Engineer: The target is a SpoVT-AbrB domain-containing protein from Bacillaceae, with this sequence: MWEKYKCKDFSKTGNVTLPNQWRKQFGLVPGRQAEICYDEEAIVIKKPEQNSTNNKRYISEKGAIHIPKEIRDISGIQPHQEFCLFVDEQDKCFILKVV

The starting design is a 70-residue minibinder: DIHRPLRDLLAAGRRAPDIREMRRLASRFHRARVQIRATLQQRGDDAGLAEADALFDAFVAERRRLFPGQ

A model of the two together, with the target as the first chain:
């Protein structure tokens, strides 16, 4: 059950700023790693599960995370393309969907 | 043949009629690849890993060819 947060253009650098409101609740604060995968036609960003082999990236001091190239490739997301960020409070993850 | 699911999804991708079907297949491809790579890594099967990655590159190339900019 995803609640839409905001839609915006995808950055040239491949970075996405995570909404501040849920970072602590989801365990996705600066200096921690997030797990990024592509599932159900969406990019999913969440706290790493133990023994996961999904891509992991550190969250920057500004609360941004880099979307790995292989995830950008398989999802088809391009710089300047509009995407929407959703919040799933039940599963404690952020979801990116291309519009 | 551990790579069969990836080969089947690649073949289906080549026949995808529109971007909506391609996105659905891409999600399934990624999920299958993650699972297959985990198994191959556990076995230390470097050649198997290279094959899974080659199939991934082929899938991405087909998506770009059929639906450029999407």
């Amino acid at each position: 059950m995803w609640e839409k947060y905001k839609c915006k253009d995808f950055s040239k650098t491949g970075n996405v700023t995570l909404p501040n409101q849920w970072r602590k609740q989801f365990g996705l604060v600066p200096g921690r790693q997030a797990e990024i995968c592509y599932d159900e036609e969406a990019i999913v960003i969440k706290k790493p599960e133990q023994n996961s082999t999904n891509n992991k990236r550190y969250i920057s001091e500004k609360g941004a995370i880099h979307i790995p190239k292989e995830i950008r490739d398989i999802s088809g997301i391009q710089p300047h393309q509009e995407f929407c960020l959703f919040v799933d409070e039940q599963d404690k993850c952020f979801i990116l969907k291309v519009v | 043949d551990i790579h069969r699911p990836l080969r089947d999804l690649l073949a289906a991708g080549r026949r995808a009629p529109d971007i909506r079907e391609m996105r659905r297949l891409a999600s399934r491809f990624h999920r299958a690849r993650v699972q297959i790579r985990a198994t191959l890594q556990q076995r230390g099967d470097d050649a198997g890993l290279a094959e899974a990655d080659a199939l991934f590159d082929a899938f991405v190339a087909e998506r770009r060819r059929l639906f450029p900019g999407q």

How does it sit?

Analyst: All structures and all judgments of stronger, weaker or unchanged binding here are computed, not measured. The binder presents its second and third helices. Its Ala26, Phe56 and Phe59 gather around target Ile74, and its His30 rests against target Tyr38. Binder Arg33 and Arg64 form salt bridges with target Glu70 and Asp73, respectively.

Engineer: Binder Arg24 grazes target Glu41, Ser27 hydrogen-bonds to that residue's backbone, and Arg63 to the backbone of target Ile74 and Ser75. Does R24E/S27F/R63T disrupt association?

Analyst: Yes, predicted association is severely disrupted, with no reliable placement on the target. Lost hydrogen bonds or an acid beside an acidic loop could be responsible, but the mutations can't be separated.

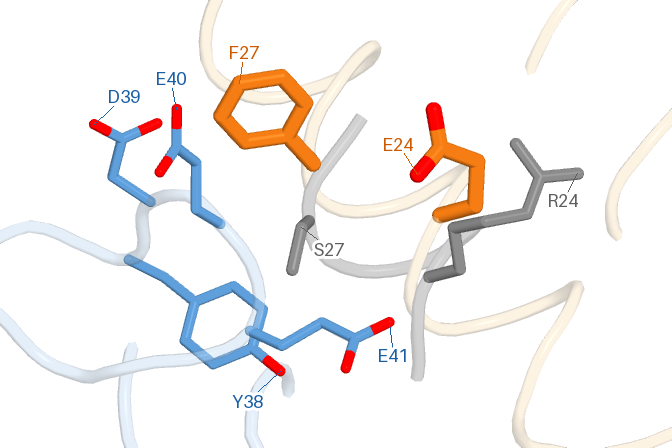
S27F and R24E near target Tyr38, Asp39, Glu40 and Glu41, with old side chains gray, new ones orange and target residues blue. In every panel, a dashed line is a polar contact in that particular model; some don't hold up in repeat predictions, and the text doesn't count them.

Engineer: Binder Val34 brushes target Thr53 and Asn54. Does the V34L variant enhance binding?

Analyst: No, it reduces predicted binding. Leucine keeps only a faint touch on target Asn54, so the longer side chain seems to buy no packing in this design.

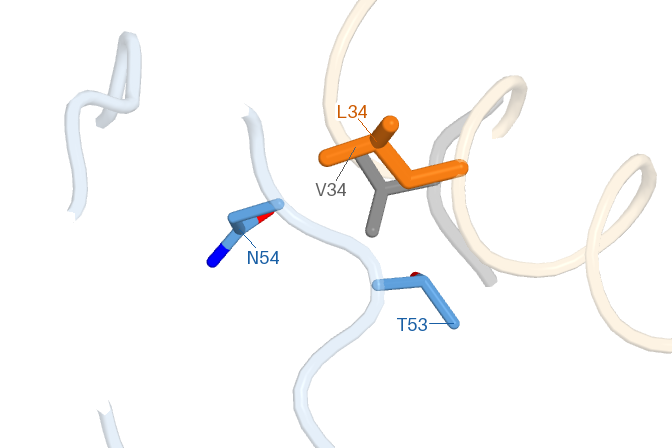
V34L beside target Thr53 and Asn54.

Engineer: Binder Ala26 sits against target Ile74, and Val60 against target Asp73. Before I order A26G/V60A, does it hurt binding?

Analyst: Yes, modelled binding suffers badly, and the binder's position becomes uncertain. Both mutations remove packing surface, and glycine may also loosen the helix.

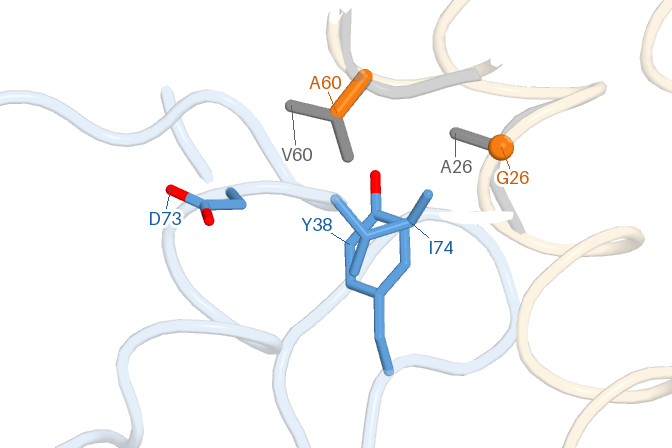
A26G and V60A, laid onto the earlier design's pose, near target Tyr38, Asp73 and Ile74.

Engineer: Binder Val34 skims target Thr53 and Asn54, while binder Asp53 has no stable contact. Does V34L/D53R lose or gain affinity against the baseline?

Analyst: It loses a great deal of predicted affinity and has no dependable pose. The drop exceeds that of V34L alone, which implicates the arginine in this pairing, though the contacts don't say why.

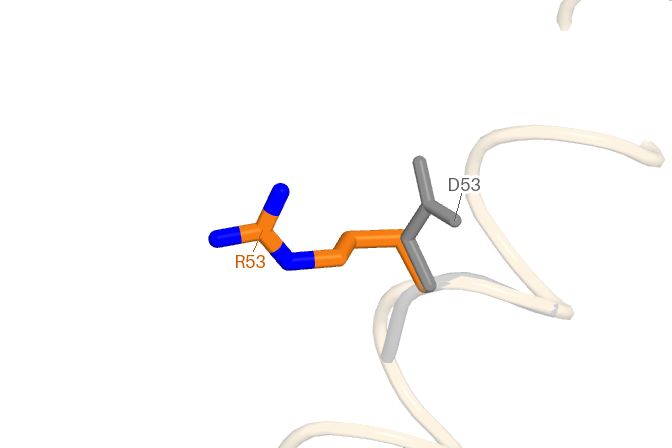
D53R, laid onto the earlier design's pose, with no target residue close enough to draw.

Engineer: Next is V34D/F56I/F59Y. Besides Val34's light contacts, binder Phe56 covers target Glu70 and Ile74, and Phe59 also meets Ile74. Is association disrupted?

Analyst: Yes, heavily, in the prediction, and no convincing complex forms. Shrinking one aromatic and adding a hydroxyl to the other may spoil the nonpolar cover of target Ile74, but the aspartate could contribute too.

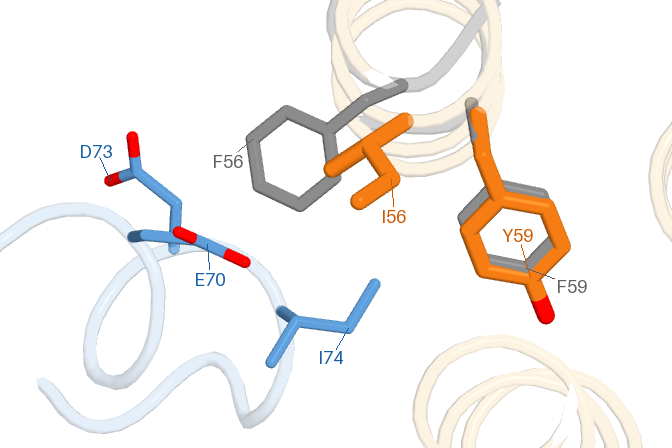
F56I and F59Y near target Glu70, Asp73 and Ile74.

Engineer: Does S27R/H30F/A38R enhance binding? Binder Ser27 bonds to the target's Glu41 backbone, His30 lies on target Tyr38, and binder Ala38 on target Thr53.

Analyst: No, computed binding falls sharply, leaving no trustworthy pose. All three replacements are larger, so crowding is plausible.

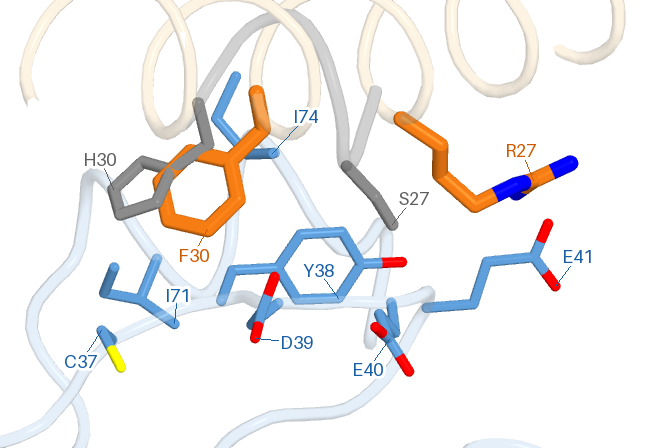
H30F and S27R near target Tyr38, Asp39, Glu41 and Ile74.

Engineer: Binder Arg33 pairs with target Glu70, while Asp1 and Leu25 make no lasting target contact. Would D1H/L25T/R33Y hurt?

Analyst: Yes, predicted binding suffers greatly, and the placement is unreliable. Tyrosine can't form the salt bridge, and threonine may weaken the second helix, but neither effect is isolated.

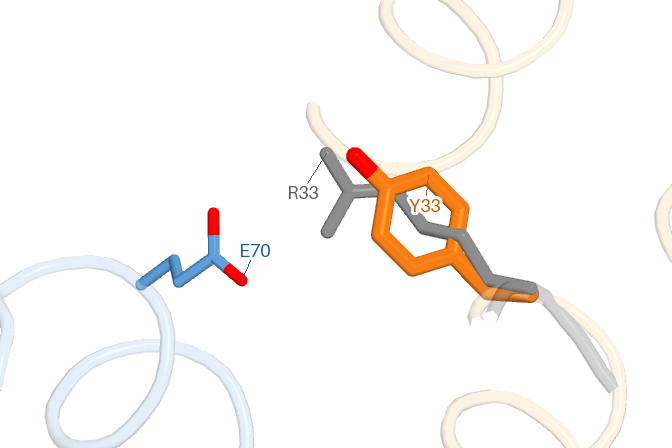
R33Y, laid onto the earlier design's pose, beside target Glu70.

Engineer: Binder Arg63 bonds to the backbone of target Ile74 and Ser75. Does R63Q alone lose or gain affinity?

Analyst: It loses predicted affinity. Glutamine bonds to the backbone of target Asp73 instead. Arginine's reach and positive charge probably suit the exposed carbonyls at the end of this target helix better.

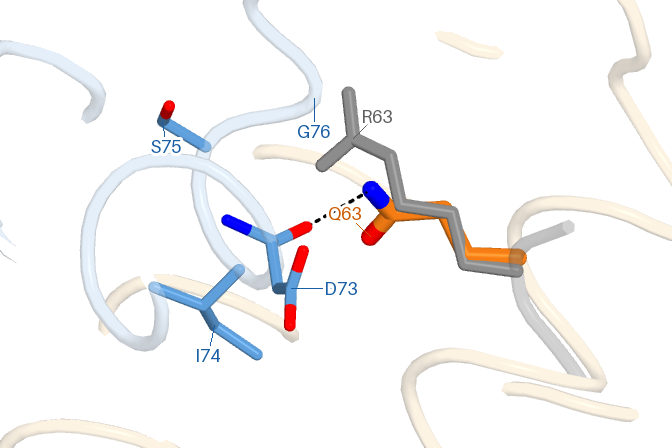
R63Q near target Asp73, Ile74, Ser75 and Gly76.

Engineer: Does R33Y/Q41E/D46R disrupt association? Binder Arg33 has its bridge to target Glu70, and binder Gln41 and Asp46 have no steady partners there.

Analyst: No, predicted association is promoted, and this becomes the baseline. Tyr33 only grazes target Glu70, and the other two still lack contacts. Elsewhere, binder His30 gains a hydrogen bond to target Glu70, Val60 reaches target Ile74, and Ser27 shifts its backbone bond from target Glu41 to Glu40. The binder seems to settle differently, though no single mutation can take credit. The Arg33 bridge is evidently dispensable here.

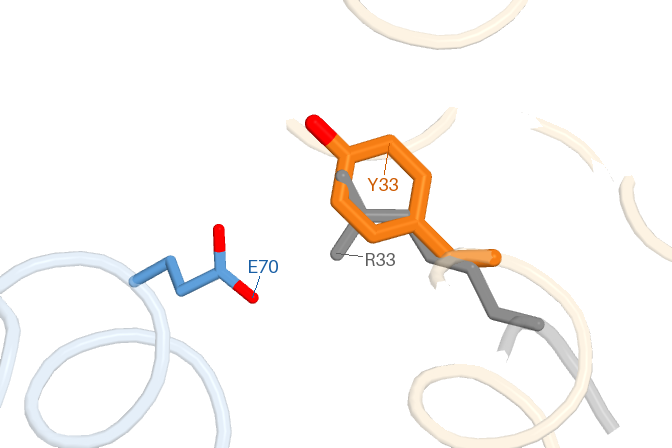
R33Y beside target Glu70.

Engineer: Binder Ala26 meets target Ile74. Ser27 now lies along target Tyr38, Asp39 and Glu40, bonding to the Glu40 backbone. Does A26G/S27P enhance binding?

Analyst: No, it greatly reduces predicted binding. Gly26 hardly reaches target Tyr38 and Ile74. Pro27 contacts target Tyr38, Asp39 and Glu41 without the hydrogen bond, and binder Arg63 stops packing against target Ser75. Adjacent glycine and proline may also destabilize the helix.

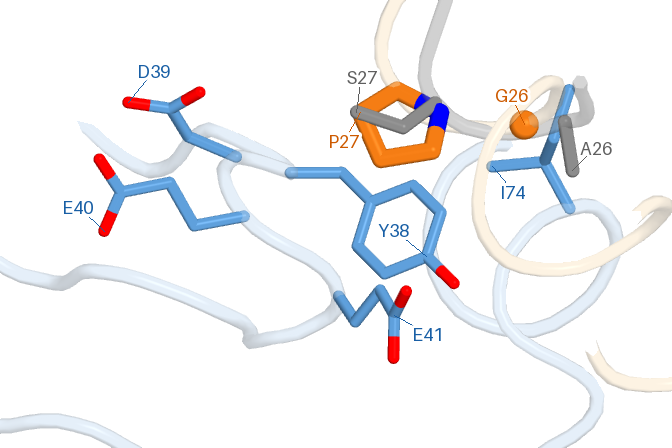
S27P and A26G near target Tyr38, Asp39, Glu40, Glu41 and Ile74.

Engineer: Before A26M/R63V goes on the order sheet, does it hurt? Binder Ala26 touches target Ile74, and Arg63 has its backbone bonds and leans on target Ser75.

Analyst: Yes, binding is expected to suffer badly, with no credible pose. Valine's side chain can't hydrogen-bond, and methionine may overfill the alanine's space.

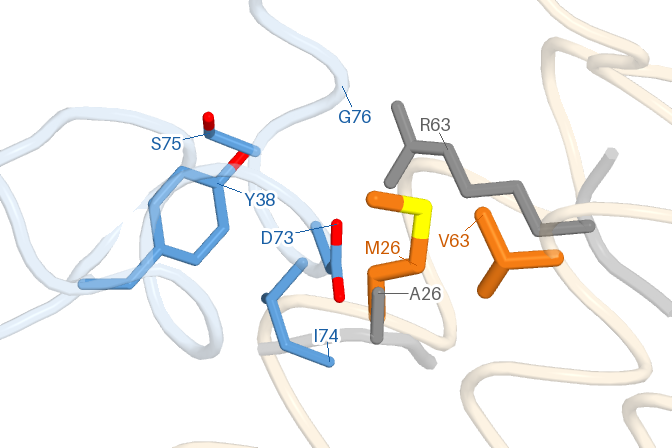
A26M and R63V near target Tyr38, Asp73, Ile74 and Ser75.

Engineer: Binder Asp18 is in a loop without steady target contact, and Val34 now rests on target Thr53. Does D18N/V34L lose or gain affinity?

Analyst: It gains predicted affinity, and both mutations carry forward. Leu34 lightly touches target Thr53, Asn54, Asn55 and Glu70, Asn18 has no partner, and binder His30 adds packing against target Glu70. Since V34L alone set the starting design back, the difference may lie in D18N or the changed background.

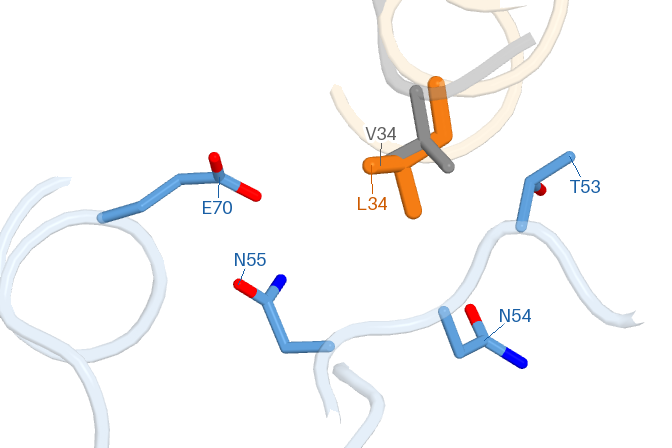
V34L near target Thr53, Asn54, Asn55 and Glu70.

Engineer: Binder Leu34 has those light contacts, and Arg63 holds target Ile74 and Ser75. Does L34G/R63K disrupt association?

Analyst: Yes, modelled association is strongly disrupted, and the docking becomes doubtful. Lysine keeps the charge but lacks arginine's broad hydrogen-bonding head, while glycine could soften the second helix. Either may matter.

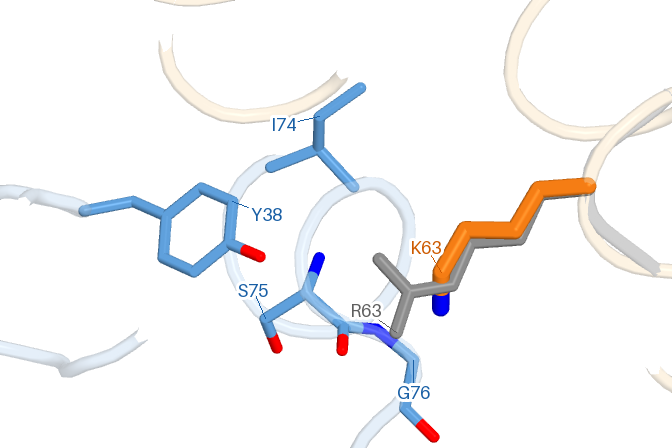
R63K, laid onto the earlier design's pose, near target Tyr38, Ile74, Ser75 and Gly76.

Engineer: Binder Asp53 has no lasting contact with the target. Does D53Y enhance binding?

Analyst: Yes, it enhances predicted binding and becomes the baseline. Tyr53 has no steady contact either. However, binder Arg37 gains a salt bridge to target Glu70, Arg63 a hydrogen bond to target Tyr38, and Arg23 packing on target Glu40, while binder Arg31 loses its bridge to target Asp39. The effect looks indirect, perhaps through how the helices settle. Removing the acid may not be enough, since arginine here fared poorly alongside V34L.

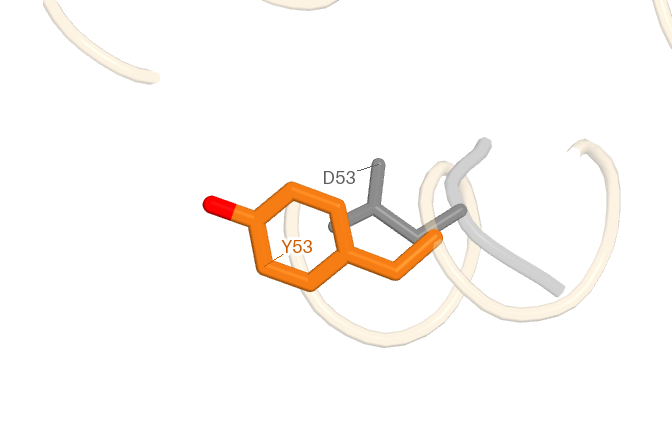
D53Y, with no target residue close enough to draw.

Engineer: Binder Asp8 and Ala11, on the first helix, and binder Glu41 have no regular target contacts. Does D8E/A11D/E41Q hurt?

Analyst: No, it's essentially neutral in the prediction, so the baseline stays. The replacements make no steady contacts either, which probably explains the tolerance.

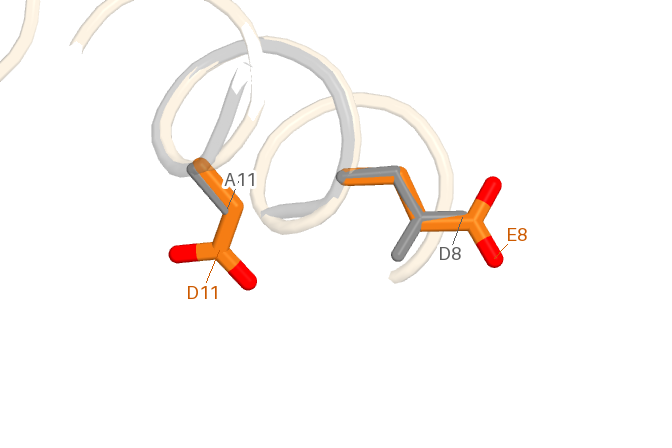
D8E and A11D, with no target residue close enough to draw.

Engineer: Binder Phe56 lies across target Glu70 and Ile74. Does F56A lose or gain affinity?

Analyst: It loses much of its predicted affinity. Alanine keeps neither contact. Binder Arg23 and Ser27 also stop packing on target Glu40, and Ala26 on target Tyr38. Binder Leu34 settles against target Thr53 and Asn54, and Arg31 regains target Asp39, without making up the loss. The ring likely steadies the whole interface.

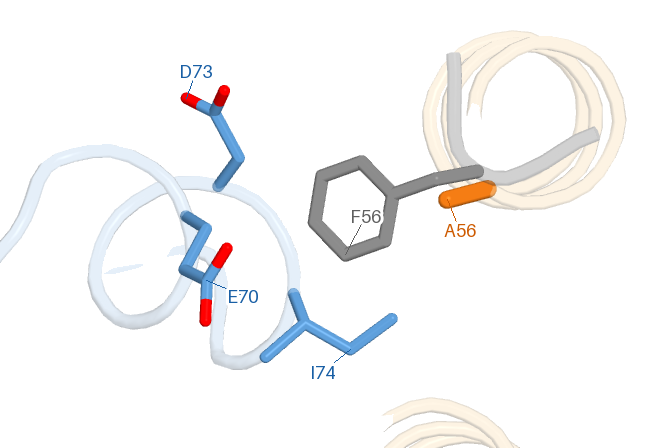
F56A near target Glu70, Asp73 and Ile74.

Engineer: Binder Arg24 brushes target Glu40, Arg37 bridges to target Glu70, and Arg63 bonds to target Tyr38, Ile74 and Ser75. Does R24N/R37E/R63K disrupt association?

Analyst: Yes, predicted association is badly disrupted, with no well-defined pose. Glu37 could repel target Glu70, and lysine may not sustain arginine's bonds. Their shares are unknown.

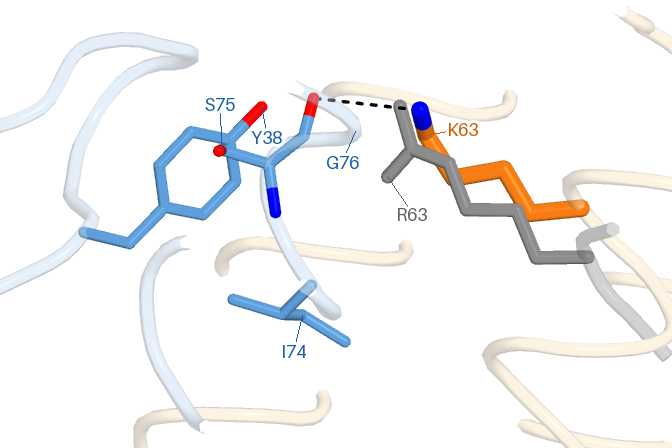
R63K near target Tyr38, Ile74, Ser75 and Gly76.

Engineer: Does D8E/R63H enhance binding? Binder Asp8 lacks a steady contact, and Arg63 has that same network.

Analyst: No, computed binding drops steeply. Glu8 stays out of contact. His63 keeps the target Ile74 backbone bond and Ser75 packing, but loses the bonds to Tyr38 and the Ser75 backbone. Binder Arg23, Ala26 and Ser27 lose packing too, despite new contacts elsewhere, including binder Phe67 on target Gly76. D8E was part of a neutral variant, so the shorter histidine is the likelier cause.

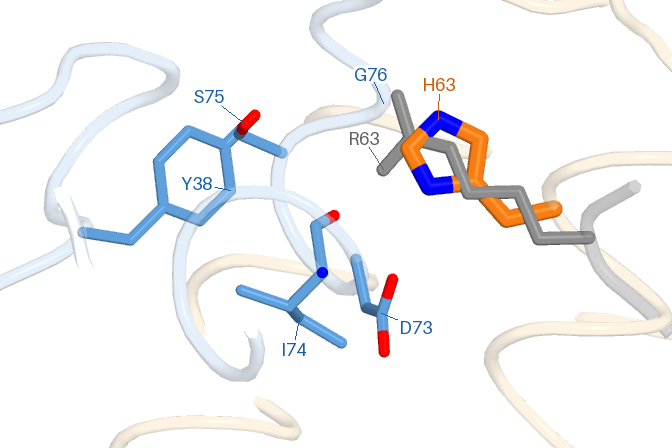
D8E/R63H, showing His63 near target Tyr38, Asp73, Ile74, Ser75 and Gly76.

Engineer: Which design comes out best overall?

Analyst: The one carrying D18N/R33Y/V34L/Q41E/D46R/D53Y, predicted to bind far better than the start, with a confidently modelled interface: DIHRPLRDLLAAGRRAPNIREMRRLASRFHRAYLQIRATLEQRGDRAGLAEAYALFDAFVAERRRLFPGQ

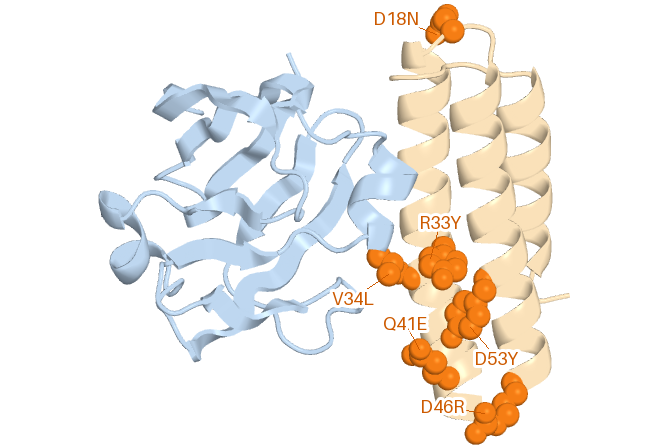
The whole final complex, with the target pale blue, the binder pale orange and side chains that differ from the start as orange spheres.

Engineer: What does this target want from a binder?

Analyst: The predictions favor nonpolar cover for target Ile74, supplied by binder Ala26, Phe56, Phe59 and Val60, with His30 packing alongside and hydrogen-bonding to target Glu70. Around that, they favor binder Arg37 and Arg64 opposite target Glu70 and Asp73, Arg23 against target Glu40, and a small polar Ser27 bonding to target Asp39. Binder Arg63 ties target Tyr38 to the backbone of Ile74 and Ser75, and every variant replacing it fares worse.

The clearest things to avoid are shrinking binder Phe56 and replacing Arg63. Glycine or proline in the second helix, bulk at binder positions 26, 27 and 30, and acids facing the target's acids also look unfavorable, though that evidence comes from combined mutations. Positions outside the contact surface deserve attention too, since binder Tyr53 improves predicted binding without steadily touching the target.